Substitutions in an antibody Fv directed at CusF

The target was the cation efflux system protein CusF from an unclassified Variovorax, possibly a single domain of it.

Target sequence: MAEGKVESVEPDSITISHGPVPSLKWPSMTMGFSKPDANAFAEVKPGDTVRFEFKEGGPMGYELLTVQRVQPGAKQ

Starting Fv, numbered sequentially along each chain: VH: EVQLVESGPGLVQPSQSLSITCTVSGFSLTEHMVHWVRQSPGKGLEWLGVISAVDVTYYNAAFISRLSITKDNSKSQVFFKMNSLQPNDTAVYYCDRFNMELMVSDYWGQGTLVTVSA VL: DVLMTQSPLSLPVSLGDQASISCRSSQTLLYRGRKIRIEWYLQKPGQSPKLLIYKTSNRFYGVPDRFSGSGSGTDFTLKISRVEAEDLGVYYCFQESQDTATFGGGTKLEIK

Predicted structure:
């Protein structure tokens, strides 16, 4: 589970500027993630803060499994 | 500046193994992936395989029985090994960076020619 | 097992001409029901391939706006509105789908 800000949404991918992912030794960075299909995660918009899960997507990098919007101002 | 440099043997005898080292700079092997591609007059450009930021590999099915890709993140090096070379494996071998933000291979090495004697 | 077929194999032009290069896949480029897009590369003599277009229509950094990409499904096109001398070379389309990746056979853009 990672957390980040959605930078862009395209029919087949979502670009997310996310925080560190320690299990993968990733720093904060901006990455593209494949959608499982063109209609997936339709509620997600650029500017949203999200929590998300992903997996290896083969030659295309990583694929989103789940995406949940984090409501604005919801946390301390 | 992003750079990839392939270093290989030049000439290989039939049925021997090929080892090529790709040395990268300007990015971390934990942040981007590396693809391997070869180019020959008879078959053009052929994608061979990839090593992911977390050491997972995927290979072209035509090569999976004789291809191994590994890396050493601390040395910024990716290692390509292919066994049982034949003359039709003569090609220019490239490594390229798969940019994980853009989801595309954006920078390629200059390539190294490998000739398998007849 | 996705084949990418480019046409024409050779495209002779005069400088300033418009050029159009086609790439067709043997099947709809899908990964789990989503449409997969392609890349275009230019390889000049003695050089490695250089990225021109990614995600079917996006120009990579530094690529002039005379280059445009389009297409979907099985049919993809690269257009050059006014060919310049630095545009000459071999153009390749490339796709990643179904856990493999495939190049087209190339189109040589050359002077008449």

All structures and effects described here were predicted by computation, and none was measured in an experiment.

Step 1. The predicted effect of heavy A53V and V56I on affinity was negligible. In CDR-H2, Ala53 had only grazed target Trp26 and Tyr62, whereas Val53 rested against Trp26. Ile56 lay against target Glu56, as Val56 had. The added hydrophobic bulk apparently changed too little to matter, and the starting design remained the template, the best design so far.

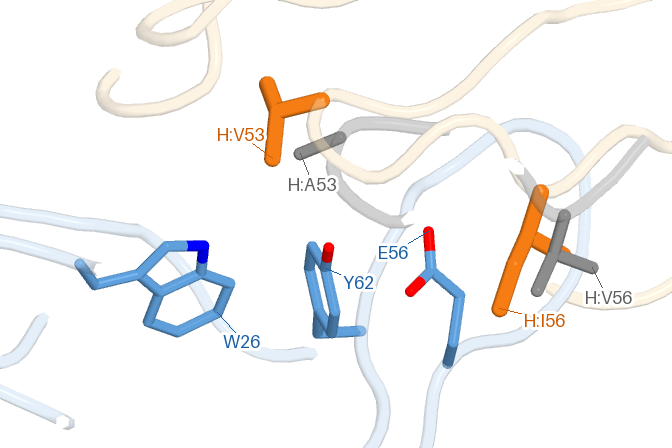
Heavy A53V and V56I near target Trp26, Glu56 and Tyr62, with old side chains in gray, new ones in orange and target residues in blue. These views use one predicted model apiece and draw its polar contacts as dashes; the discussion ignores those that don't recur across predictions.

Step 2. Introduced together, heavy F98Y and light E96K were neutral for predicted binding. Tyr98 in CDR-H3 kept the contact that Phe98 had made with target Met60 and added a hydrogen bond to its backbone. In CDR-L3, Lys96 touched Met60 just as Glu96 had, so that contact seemed indifferent to charge. Light Arg34 also reached target Ala38, and light Arg37 formed a salt bridge with target Glu10. Neither substitution was kept.

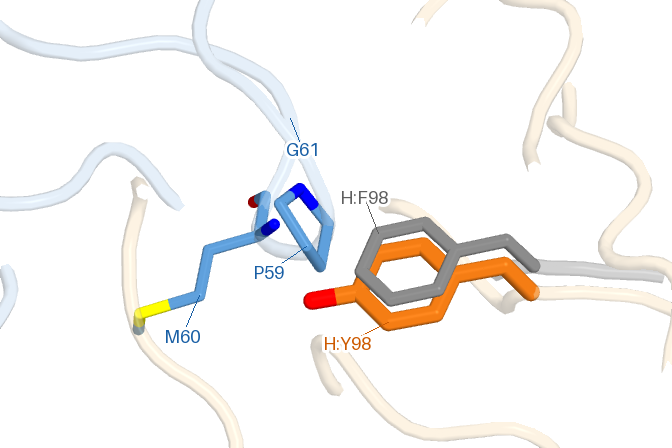
Heavy F98Y beside target Pro59, Met60 and Gly61.

Step 3. Under light Y31I and E96W, the modelled interface became neither stronger nor weaker. Position 31 in CDR-L1 stayed marginal, with tyrosine skimming target Pro36 and isoleucine skimming Pro36 and Asp37. The larger Trp96 covered target Pro59 as well as Met60. Elsewhere, light Arg32 met target Asp37, and light Arg37 and Gln98 hydrogen-bonded to target Ser13 and Glu63, respectively. The contacts did not explain why this broader footprint brought no gain, and the template stood.

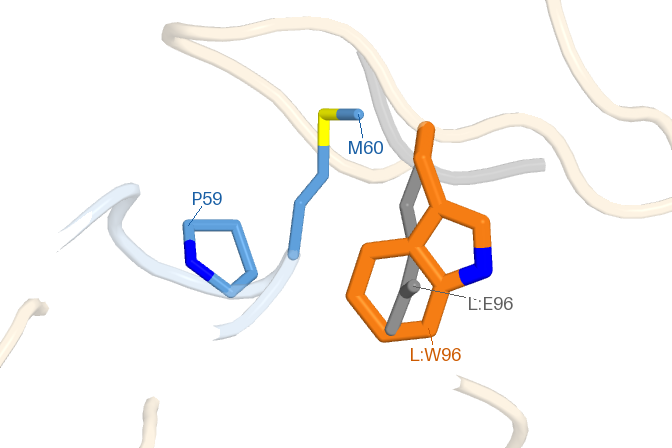
Light E96W beside target Pro59 and Met60.

Step 4. Swapping in light I36L left the Fv predicted to bind much like the template. Neither isomer made lasting contact with the target from this CDR-L1 position, which probably explained the tie. Heavy Val54 picked up a contact with target Trp26, but the substitution was not retained.

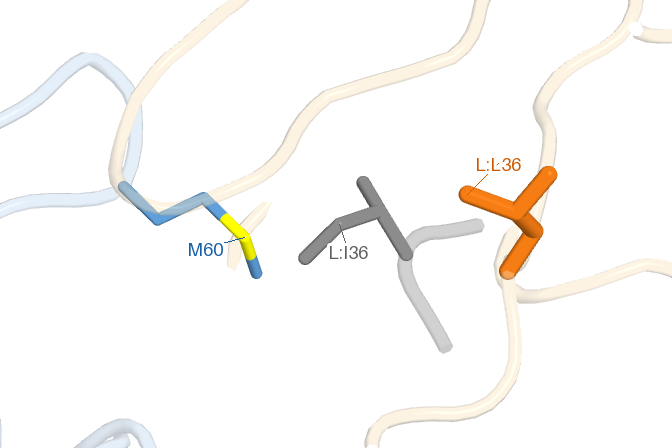
Light I36L, shown with target Met60.

Step 5. Against the template, the variant with heavy F98L and light R32N tied on predicted affinity. Leu98 still lay against target Met60, suggesting that an aromatic ring was not essential there. Arg32 in CDR-L1 had sat near the like charge of target Lys55, while the neutral Asn32 only brushed target Pro36 and Glu63. Heavy Met33 and Val50 gained contacts with target Tyr62 and Pro59, respectively, and heavy Met103 lost target Ser34. Any relief of repulsion may have been small or offset, and both substitutions were dropped.

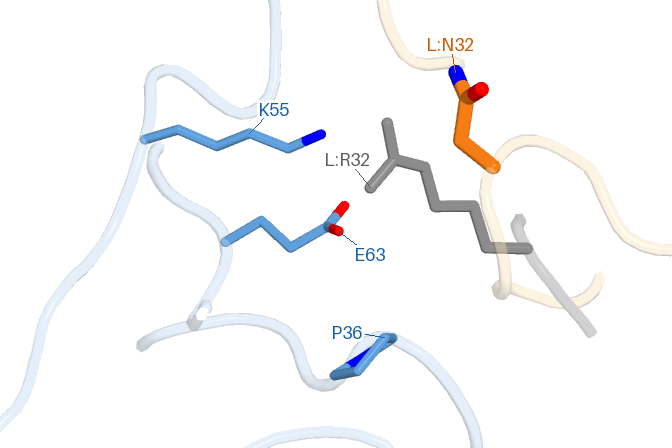
Light R32N near target Pro36, Lys55 and Glu63.

Step 6. Heavy V50T and light I36P had no appreciable effect on computed affinity. Thr50 in CDR-H2 settled against target Pro59, which valine had hardly reached, and light position 36 stayed clear of the target. Heavy Met33 shifted from target Gly61 to Pro59, heavy Tyr58 hydrogen-bonded to target Glu56, and light Arg34 met target Ser34. Meanwhile, heavy Val54 lost target Leu24 and heavy Met100 lost target Met31. Gains and losses seemed to cancel, and the template was unchanged.

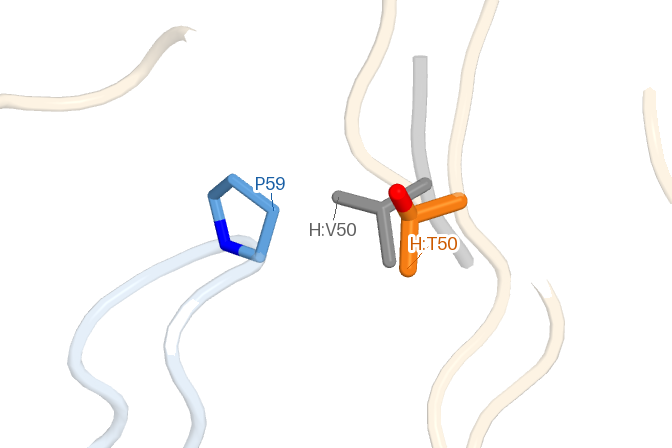
Heavy V50T beside target Pro59.

Step 7. Heavy T30W with heavy M103T was a neutral change for predicted binding. In CDR-H1, Thr30 had made a backbone hydrogen bond to target Trp26, whereas Trp30 leaned on target Lys25. In CDR-H3, the long Met103 had stretched along target Gly32, Phe33 and Ser34, but the shorter threonine reached only Gly32. Heavy Met33 also lost target Gly61. New links from light Arg37 to target Glu10 and from light Gln98 to target Glu63 may have compensated. The pair was set aside.

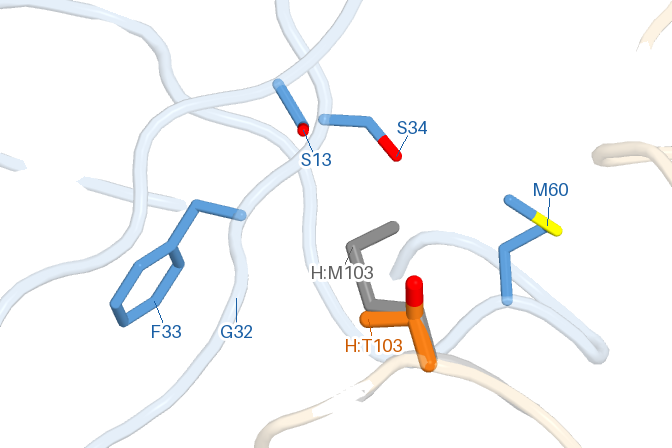
Heavy M103T near target Ser13, Gly32, Phe33, Ser34 and Met60.

Step 8. Under light K35V, the predicted interface became stronger. Lys35 in CDR-L1 had made only glancing contact with target Asp12, despite their opposite charges. Val35 nestled against target Pro11, Asp12 and Ala38, and heavy Val54 gained a contact with target Trp26. A compact hydrophobic side chain probably suited the proline and alanine of these loops better than a flexible, charged one. This variant became the template.

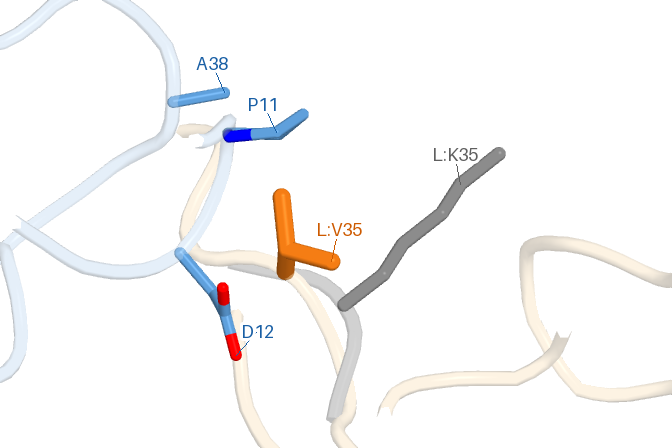
Light K35V near target Pro11, Asp12 and Ala38.

Step 9. With heavy S105N and light S97T swapped in, the Fv was expected to bind about as well as the template. Heavy position 105 in CDR-H3 had no persistent target contact with either residue. In CDR-L3, Thr97 stayed at the fringe of target Pro59 and Met60, like the serine before it. Heavy Tyr58 lost target Pro59 and light Val35 lost target Pro11 and Ala38, with no evident cost. Neither substitution was carried forward from this step.

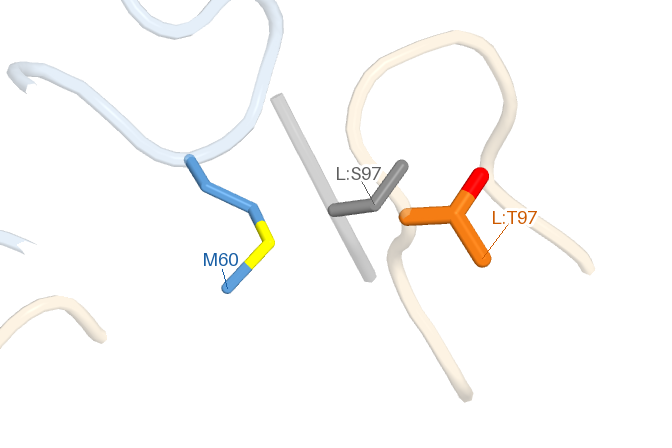
Light S97T near target Met60.

Step 10. Against the template, the variant with heavy E101S and light D99R lost on predicted affinity. Glu101 in CDR-H3 had lain against target Thr30, but the short serine gave up that contact and merely grazed target Thr15. Light position 99 in CDR-L3 remained at the edge of target Pro59 after its charge was reversed. Light Arg34 lost its salt bridge to target Glu63, and light Val35 lost target Asp12 and Ala38. Loosening on both chains plausibly caused the decline, though neither substitution was tested alone. Both were discarded.

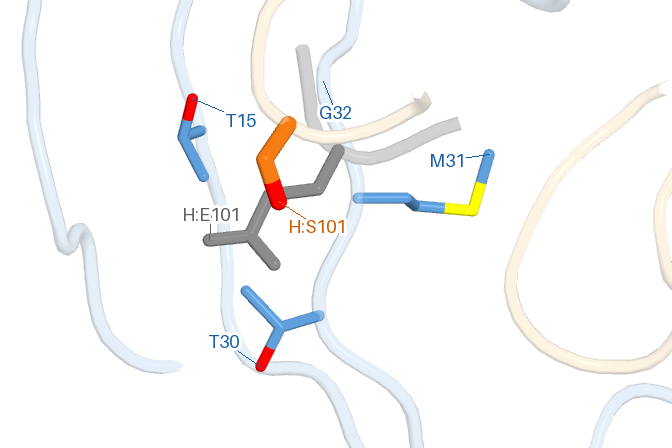
Heavy E101S near target Thr15, Thr30, Met31 and Gly32.

Step 11. The expected effect of heavy E31M on affinity was essentially nil. Glu31 in CDR-H1 had no stable target contact in this template, whereas Met31 lay against target Pro27 and Met29. The hydrophobic pairing looked reasonable, and the contacts offered no reason for the lack of benefit. The glutamate stayed.

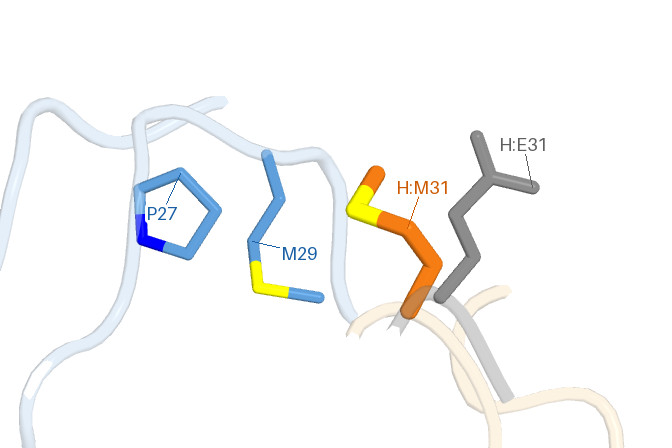
Heavy E31M beside target Pro27 and Met29.

Step 12. Introduced together, heavy A53L and light G33N were a large improvement for predicted binding. Ala53 had made no lasting contact in this template, but Leu53 reached both target Trp26 and Tyr62. Its length probably suited this aromatic pair, since the shorter valine in step 1 had engaged only Trp26. In CDR-L1, Gly33 had skimmed target Asp37 and Ala38, whereas Asn33 rested on Asp37 and formed a backbone-to-backbone hydrogen bond with Ala38. Heavy Ser52 and Tyr58 gained hydrogen bonds to target Glu56, as did light Gln98 to target Glu63. Heavy Tyr58 lost target Pro59, and light Val35 lost target Asp12. The gain could not be divided between the substitutions, and both entered the template.

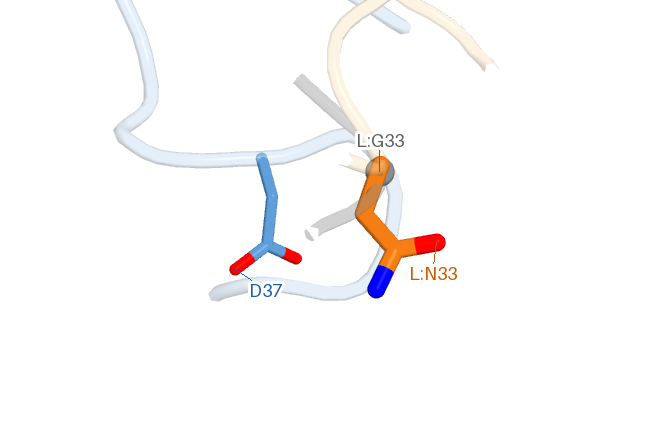
Light G33N beside target Asp37.

Step 13. Under heavy V54N and light S97T, the modelled interface grew stronger. Val54 in CDR-H2 had made nonpolar contacts with target Leu24 and Trp26. Asn54 stayed against Trp26, hydrogen-bonded to both Trp26 and Tyr62, and made a backbone hydrogen bond with Tyr62. An amide can pair with the polar groups that these aromatic residues carry, which a valine side chain cannot. Light Thr97 again only brushed target Pro59 and Met60. Asn54 was thus the likelier source of the gain, although it was not isolated. Both substitutions were kept.

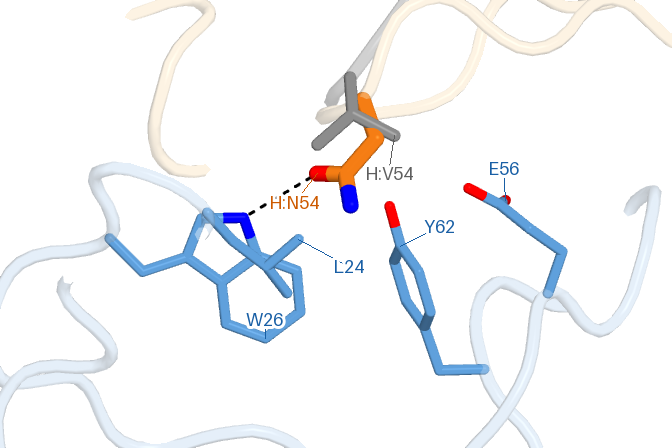
Heavy V54N near target Leu24, Trp26, Glu56 and Tyr62.

Step 14. Swapping in heavy E101R left predicted binding level with the template. Arg101 preserved the contact with target Thr30 and added a salt bridge to target Glu7, while heavy Met103 gained target Ser13. Taken with step 10, this suggested that reaching Thr30 might matter more than the sign of the charge. Glu101 was retained.

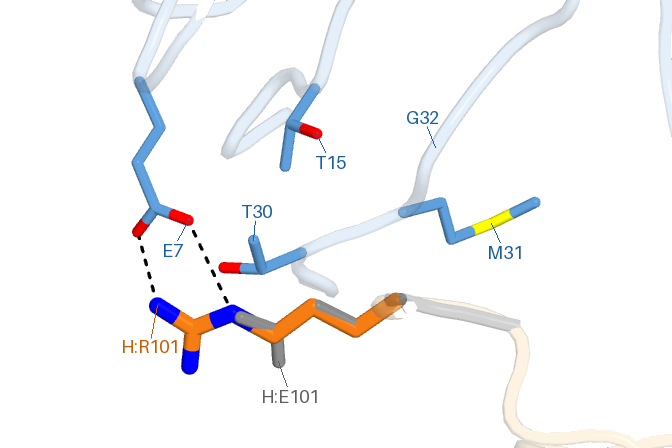
Heavy E101R near target Glu7, Thr15, Thr30, Met31 and Gly32.

Step 15. Against the template, the variant with heavy Y58F and light L29R tied on computed affinity. Phe58 in CDR-H2 kept the tyrosine's contact with target Gly58 and added Pro59, so the hydroxyl seemed dispensable. Light position 29 in CDR-L1 stayed away from the target. Heavy Asn54, heavy Met103 and light Ala101 gained target Leu24, Ser13 and Pro59, respectively, while light Gln98 lost its hydrogen bond to target Glu63. Neither substitution was adopted.

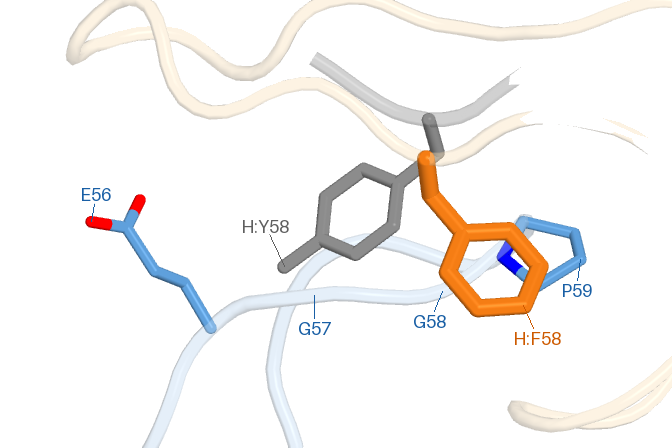
Heavy Y58F beside target Glu56, Gly57, Gly58 and Pro59.

The best design was the template from step 13, carrying heavy A53L and V54N and light G33N, K35V and S97T. It was predicted to bind far better than the starting Fv, and its interface was modelled with confidence.

Final sequence: VH: EVQLVESGPGLVQPSQSLSITCTVSGFSLTEHMVHWVRQSPGKGLEWLGVISLNDVTYYNAAFISRLSITKDNSKSQVFFKMNSLQPNDTAVYYCDRFNMELMVSDYWGQGTLVTVSA VL: DVLMTQSPLSLPVSLGDQASISCRSSQTLLYRNRVIRIEWYLQKPGQSPKLLIYKTSNRFYGVPDRFSGSGSGTDFTLKISRVEAEDLGVYYCFQETQDTATFGGGTKLEIK

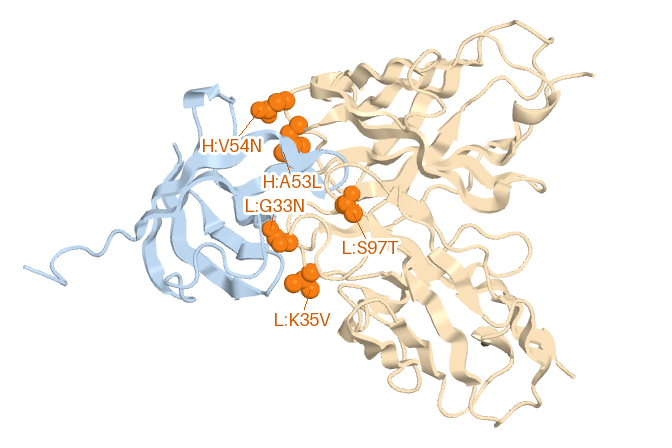
The whole final complex, with the target in pale blue, the Fv in pale orange and side chains that differ from the start as orange spheres.

Overall, the predictions favored a close fit at two patches of CusF. At target Trp26 and Tyr62, they favored leucine at heavy 53 beside a hydrogen-bonding asparagine at heavy 54. At the target loops bearing Pro11 and Ala38, they favored a small hydrophobic residue at light 35, the only gain traced to a single substitution, along with asparagine at light 33 and its backbone hydrogen bond.

Between these patches, heavy Met100 and Met103 lay along the target strand from Met31 to Ser34, with Met100 bonded backbone to backbone with Gly32. Heavy His35, Trp47, Tyr58 and Phe98 and light Glu96 enclosed the target stretch from Gly58 to Met60, where several sizeable side chains served about equally well. Light Arg34, Arg37 and Lys55 supplied positive charges for target Glu63, Asp12 and Glu10, respectively, and heavy Ser52 hydrogen-bonded to target Glu56.

The predictions argued against combining a short residue at heavy 101 with arginine at light 99. They gave no reason to alter positions that missed the target, or to expect more bulk around target Met60 or an extra salt bridge to help by itself.